# Mutating a minibinder against a LysR family regulator

A phenylalanine on a helix near the target's N-terminus offers its aromatic ring to every helix of an 85-residue, three-helix minibinder. The target is a DNA-binding transcriptional regulator of the LysR family from Variovorax paradoxus. All structures and effects described here are computed predictions, and real binding may differ.

Target sequence: MNGKGAGVGKQMIEFRHLRYFTAVAEELNFHRASERVYIDPTPLSRTVRDLEERLGVTLFVRNPVAWL

Starting binder: SEEELEEEIEEAERSFVQEFVEALRRGDLRLFYRAARRLMERYERVLRDHARDPEEARRRLEELRRDIAALERAFLRFLRALRAR

In silico complex, binder last:
């Protein structure tokens, strides 16, 4: 009885998620951005990735190892 | 009512998100400005019609202006990155 990590559909991008996008764009550092918007780096990173996937582009340069 | 306020704000924000994503996809700065203006106008109207506390309404509008300015900067950074490729 746990669906975590399985069967997750597309996430709707909400206006509050755009604030995460702007924080990353201004800080150019996920750790500093996560501190600025008061959320953990994992959900911040996921939100940015979801946006990049919808756009079909890479918005920010990042260390791929940190994403594994 | 406050319920109507939040519903109207959420609808305005949802509409803007769709337009913003489309503007990014096209690299269309004019579409961004049109969407941002529409959002500001809806926010102002909804807060004027439904907000009970004028100071809170003013704070919400100011926060939105900051958000839009930050989005503009992020959009321009994105366009610059595309052109540098």

That phenylalanine is F15, and the site continues along the target's L18, R19, F21, T22 and E26 and across to its R54, L55 and L59. The binder covers this surface mainly with helices 1 and 3. Every mutation is in the binder, and each variant is built from and compared with the current lead, initially the starting design.

## Variant 1

L24F, L71R and R77Y together are predicted to be strongly deleterious, and no reliable complex emerges. In the lead, binder L24 touches target L55, while binder L71 lies against target F15, L18 and T22. Putting arginine's charge into that largely nonpolar patch is a likely cause, though the mutations are not separated.

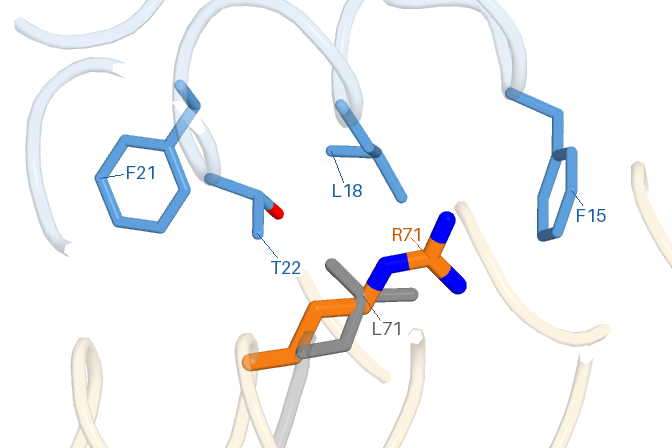
L71R beside target F15, L18, F21 and T22, with the old side chain gray, the new one orange and target residues blue. Throughout, dashed lines are the polar contacts of just the one model drawn; the description keeps to bonds found in a majority of the models.

## Variant 2

With L64D, D67N and L71Q, predicted affinity is far lower, and the binder's placement becomes uncertain. All three original residues, on helix 3, contact target F15, and D67 also forms a salt bridge with target R19. The replacements probably strip hydrophobic cover from the ring while removing a complementary charge.

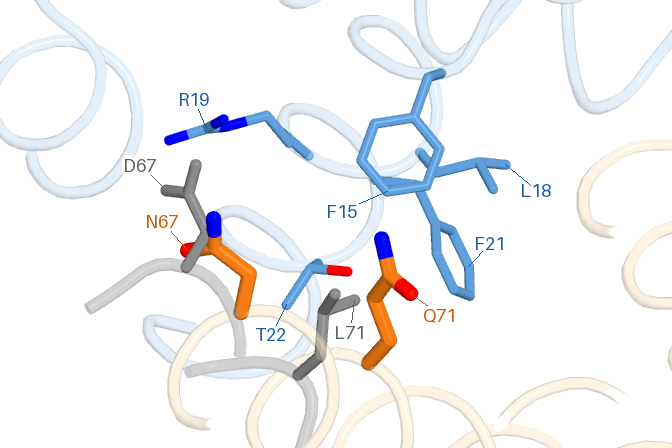
L71Q and D67N with target F15, L18, R19 and T22.

## Variant 3

V21I with A70G is predicted to be neutral, so the lead stays. The larger isoleucine on helix 1 firms up a marginal contact with target L51. On helix 3, glycine only grazes target T22, and binder L71 also loses its contact there. A small gain may offset a small loss.

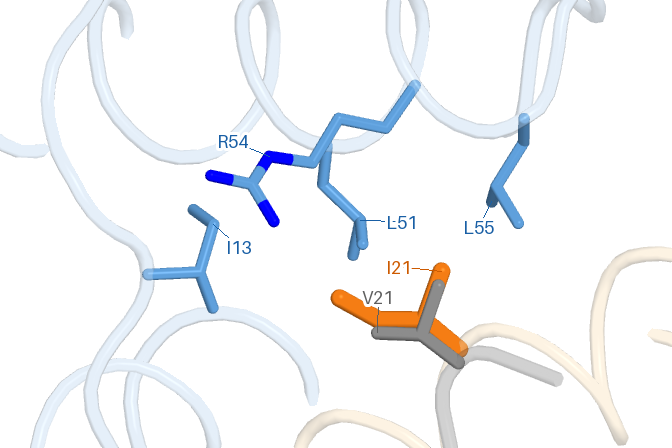
V21I among target I13, L51, R54 and L55.

## Variant 4

F16D and R77H make the modelled interaction much weaker, leaving no dependable binding geometry. Binder F16, on helix 1, rests against target F15 and L18, whereas binder R77 only brushes target A25 and L28. Exchanging an interface ring for a carboxylate, which is costly to remove from water, is the likelier problem.

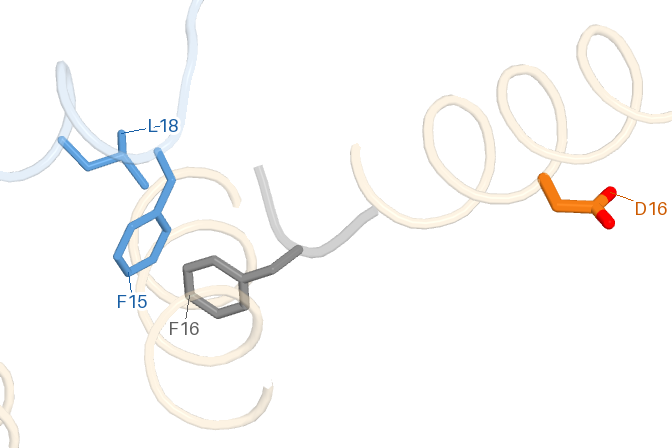
F16D near target F15 and L18, with the variant overlaid on the lead's pose.

## Variant 5

The pair F20Y and D67H is predicted to be harmless, but is not kept. Tyrosine preserves the aromatic contacts with target L18 and F21. Histidine still lies against target F15 and R19 but forms no salt bridge, suggesting that this charge pair is dispensable here.

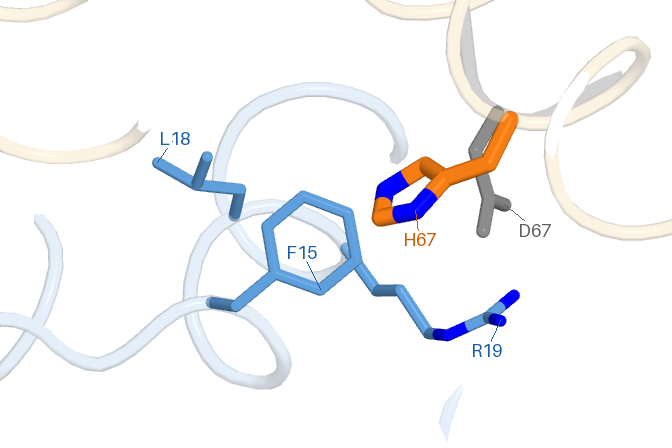
D67H beside target F15, L18 and R19.

## Variant 6

E13D plus V17E is predicted to be very harmful, and the binder cannot be placed with confidence. On the lead's helix 1, E13 touches target F15, and V17 nestles among target I13, E14, F15 and L18. A glutamate there would face both hydrophobic side chains and another acid, a plausible reason for the loss.

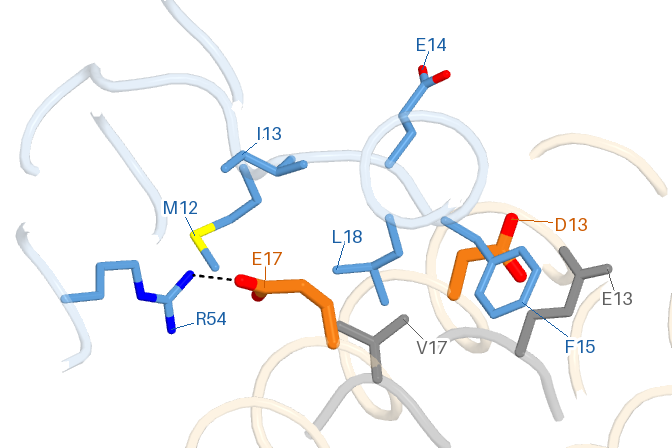
V17E and E13D with target I13, E14, F15 and L18.

## Variant 7

A70G and A74V leave predicted affinity about the same, and the lead is unchanged. Valine keeps alanine's contact with target F21 and reaches target L59. However, binder positions 70, 71 and 74 all loosen their hold on target T22, and helix 1 loses some packing on target L18 and F21, perhaps cancelling any benefit.

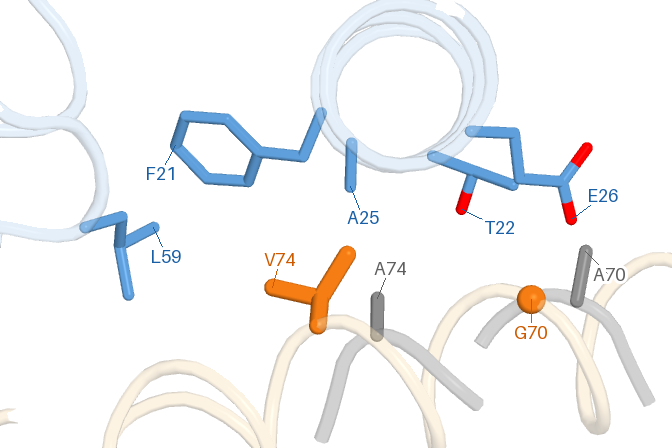
A74V and A70G facing target F21, T22, E26 and L59.

## Variant 8

Combining E13L, F20R and F78L gives far lower predicted affinity and no trustworthy pose. The lead's E13 contacts target F15, its F20 covers target L18 and F21, and its F78 meets target L59. Arginine at the hydrophobic position 20 looks the poorest match, although the other mutations may contribute.

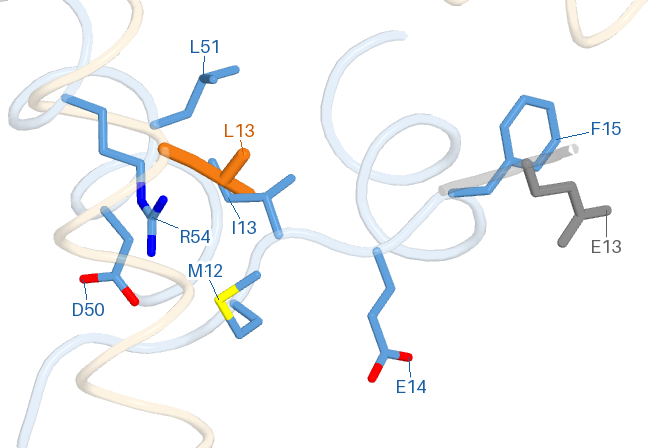
E13L near target M12, I13, E14 and F15, with the variant overlaid on the lead's pose.

## Variant 9

E13D, L39V and F78L are predicted to be deleterious, with the docking left uncertain. Binder E13 and, from helix 2, L39 normally reach target F15, while binder F78 reaches target L59. Each replacement is broadly similar in polarity but smaller, so together they may leave the interface underpacked.

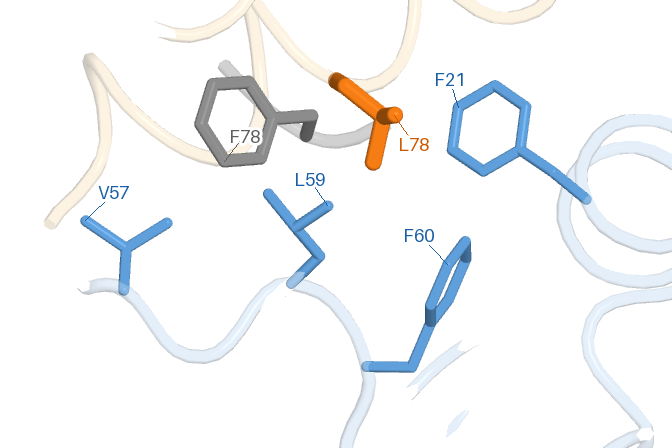
F78L beside target F21, V57, L59 and F60.

## Variant 10

With V17F and L64M, the modelled interaction gets much weaker, and no convincing complex forms. Both original residues touch target F15, and both replacements remain hydrophobic. Shape is therefore the likely issue: a phenyl ring may not fit valine's niche among target I13, E14, F15 and L18.

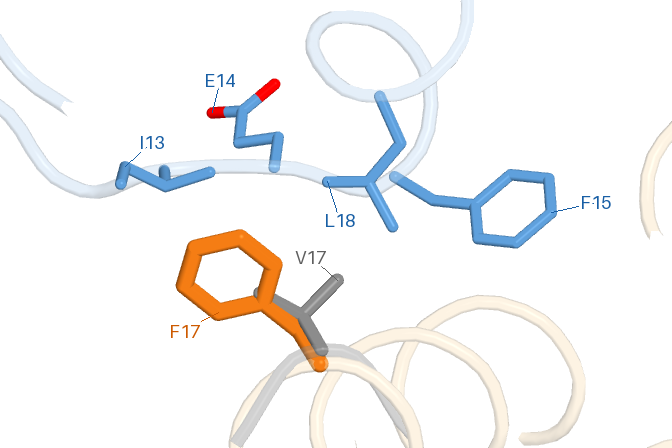
V17F against target I13, E14, F15 and L18, with the variant overlaid on the lead's pose.

## Variant 11

A74V, F78I and L82K are predicted to be beneficial, and this variant becomes the current lead. On helix 3, valine places more nonpolar bulk against target F21 and T22, and isoleucine contacts target V57 as well as L59. Like the leucine before it, binder K82 has no consistent partner.

Better hydrophobic packing seems to outweigh losing the contact of binder F20 with target F21 and the salt bridge of binder E63 with target R19. A74V also appeared in neutral variant 7, so it cannot be credited alone.

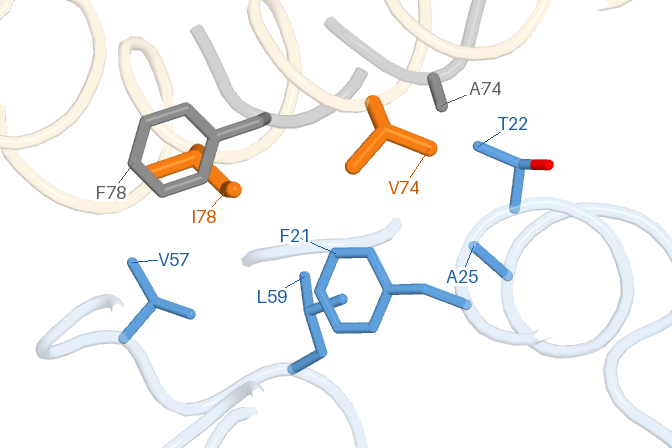
A74V and F78I with target F21, T22, V57 and L59.

## Variant 12

V17K with A70V is predicted to be highly deleterious, and the binding mode is unresolved. In the current lead, V17 sits against target I13, E14 and F15, and A70 against target T22. Acidic, aromatic and basic replacements at position 17 have now all accompanied large losses, suggesting a need for a compact nonpolar residue, though none was tested alone.

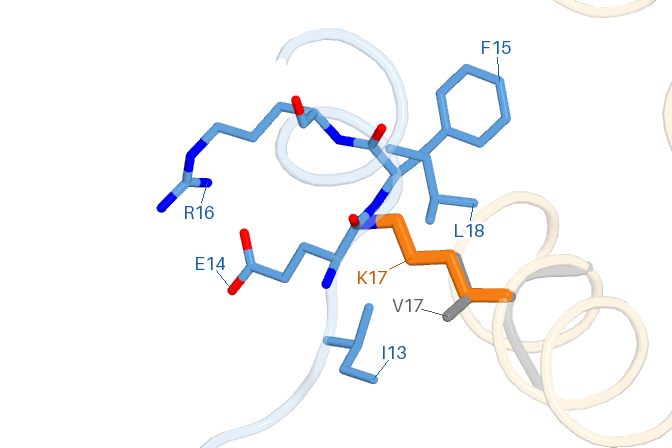
V17K near target I13, E14, F15 and R16, with the variant overlaid on the lead's pose.

## Variant 13

L39F and R73T are predicted to be neutral and are not carried forward. Phenylalanine maintains the contact from helix 2 to target F15. Threonine gives up arginine's salt bridge with target E26, which may be worth little because water competes for charged groups at the edge of a site.

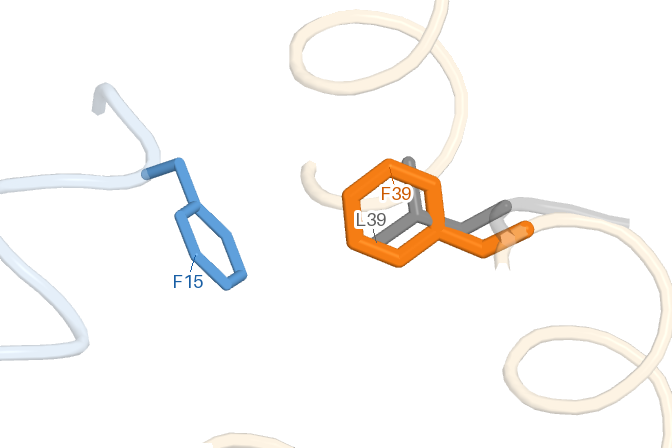
L39F next to target F15.

## Variant 14

After E13P, R14K and R73Y, predicted affinity is lower. Proline still touches target F15, but lysine loses a faint contact with target M12, and tyrosine cannot keep the salt bridge to target E26. Binder L39 also leaves target F15, and binder R77 loses the hydrogen bond it makes in this lead to the backbone of target A25. Since losing the same salt bridge was tolerated in variant 13, proline disturbing helix 1 is a reasonable suspect.

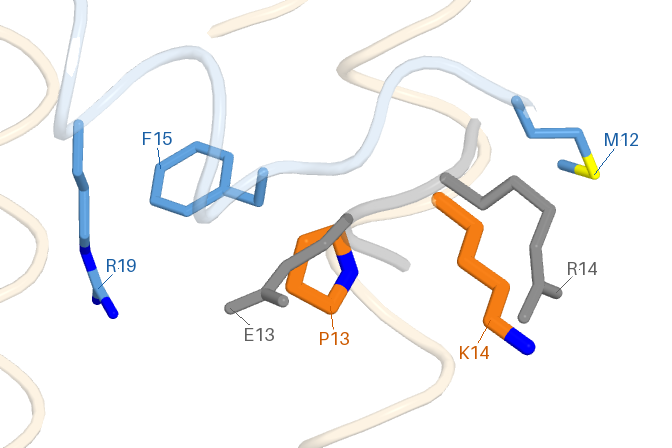
E13P and R14K with target M12, F15 and R19.

## Variant 15

A70L and R77F are predicted to be harmful. Leucine retains the contact with target T22, while phenylalanine trades the backbone hydrogen bond at target A25 for packing against target L59. The added bulk at position 70 or the rigid ring at 77 may fit poorly, but the contacts do not settle which.

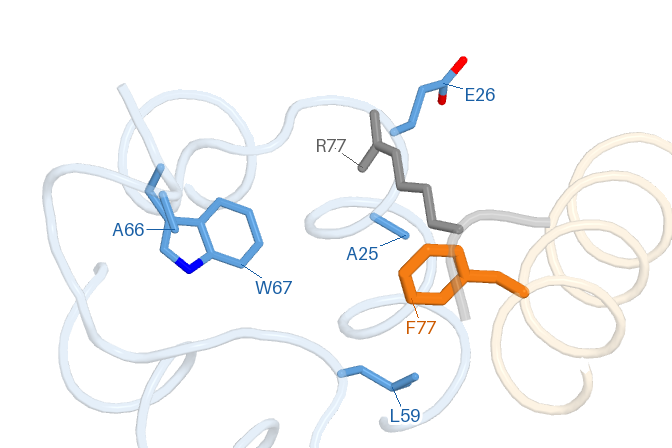
R77F among target A25, E26, L59 and W67.

## Variant 16

R25Y and R77K leave the modelled interaction essentially unchanged, and neither is kept. Neither residue at binder position 25 engages the target steadily here. Lysine merely skims target A25 and L28, so the lost hydrogen bond appears inessential and is unlikely to explain variant 15 by itself.

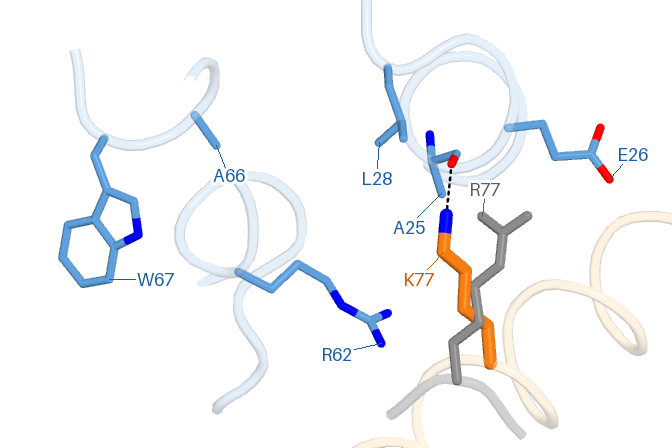
R77K near target A25, E26 and L28.

## Variant 17

With L24G and R25Q, the modelled interaction gets stronger, and both mutations join the current lead. On helix 1, glycine surrenders most of leucine's contact with target L55, while glutamine hydrogen-bonds to the backbone of target R54, as arginine did in the starting design.

Elsewhere, binder I78 now reaches target L55, binder A81 meets target V57, and binder R77 moves its hydrogen bond to the backbone of target L59. Binder V21 and L64 lose contact with target L55 and F15, respectively. Removing the leucine may let helix 3 settle against the target's loop, but the two mutations' effects cannot be separated.

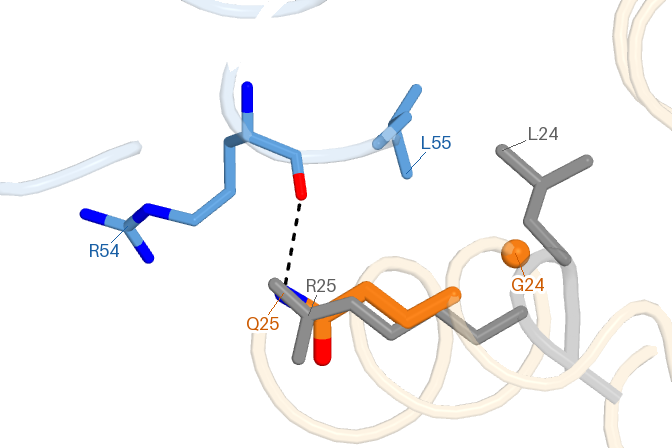
R25Q and L24G beside target R54 and L55.

## Variant 18

M40L plus R77L is predicted to be harmless, without displacing the lead. Position 40, on helix 2, has no lasting target contact either way. Leucine 77 cannot make arginine's hydrogen bond to the backbone of target L59, and binder D67 loses packing against target R19. Again, the hydrogen bond from position 77 seems optional.

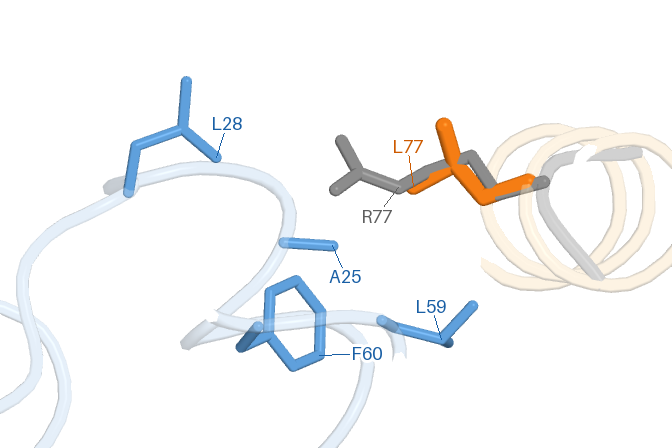
R77L with target A25, L28, L59 and F60.

## Variant 19

F20P, E63V and R73F lower predicted affinity sharply, and the binder adopts a different pose. Position 20 leaves target L18 and only grazes target T58. The lead's salt bridges are also lost: the restored one from binder E63 to target R19, and that from binder R73 to target E26. Earlier variants tolerated losing each, which points toward proline removing an aromatic contact and distorting helix 1.

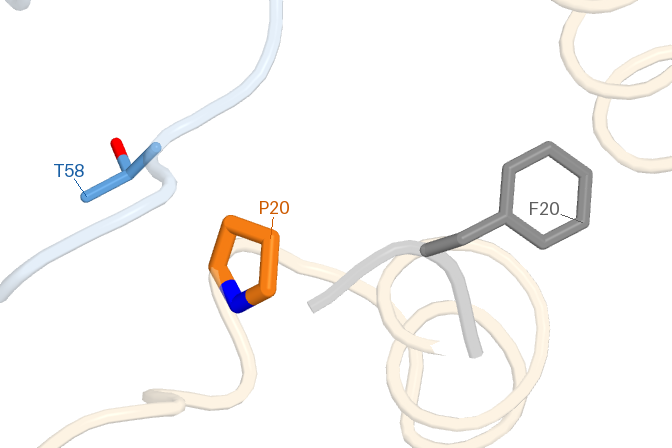
F20P near target T58, with the previous binder overlaid on the new pose.

## What this target wants from a binder

The best design is variant 17, which carries L24G, R25Q, A74V, F78I and L82K. Its predicted affinity is far higher than that of the start, and its interface is modelled with confidence.

Final binder: SEEELEEEIEEAERSFVQEFVEAGQRGDLRLFYRAARRLMERYERVLRDHARDPEEARRRLEELRRDIAALERVFLRILRAKRAR

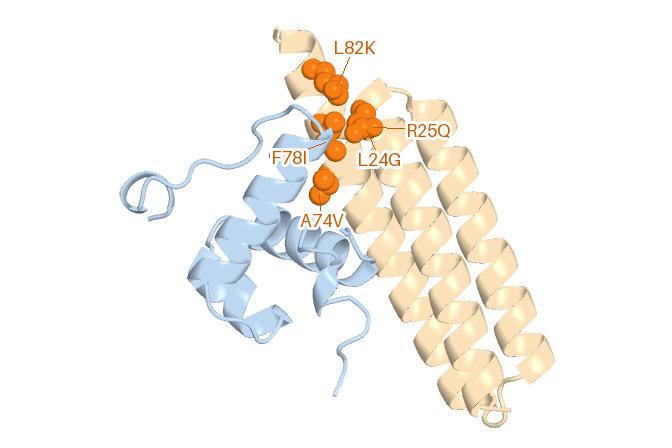
The final complex, with the target pale blue, the binder pale orange and side chains that differ from the start as orange spheres.

The predictions favor a close hydrophobic fit around target F15 and L18. The binder supplies it with aromatic residues at 16 and 20, a compact valine at 17, leucine at 71, and leucine or phenylalanine at 39. Because mutations always came in groups, these preferences are inferences.

They also favor extending helix 3's packing, with valine at 74 against target F21 and T22, and isoleucine at 78 against target L55, V57 and L59. Glycine at 24 paired with glutamine at 25 suits this arrangement. In the final model, binder K82 also lies against target V57 and hydrogen-bonds to the backbone of target L55.

The surrounding polar contacts look more forgiving. Acids at binder positions 63 and 67 complement target R19, and arginine at 73 complements target E26, yet each salt bridge, like the hydrogen bond from position 77, is lost in some variant without a net predicted penalty. The predictions argue against charged or strongly polar residues in the hydrophobic center, extra bulk at 17, shrinking several interface side chains at once, and proline within helix 1.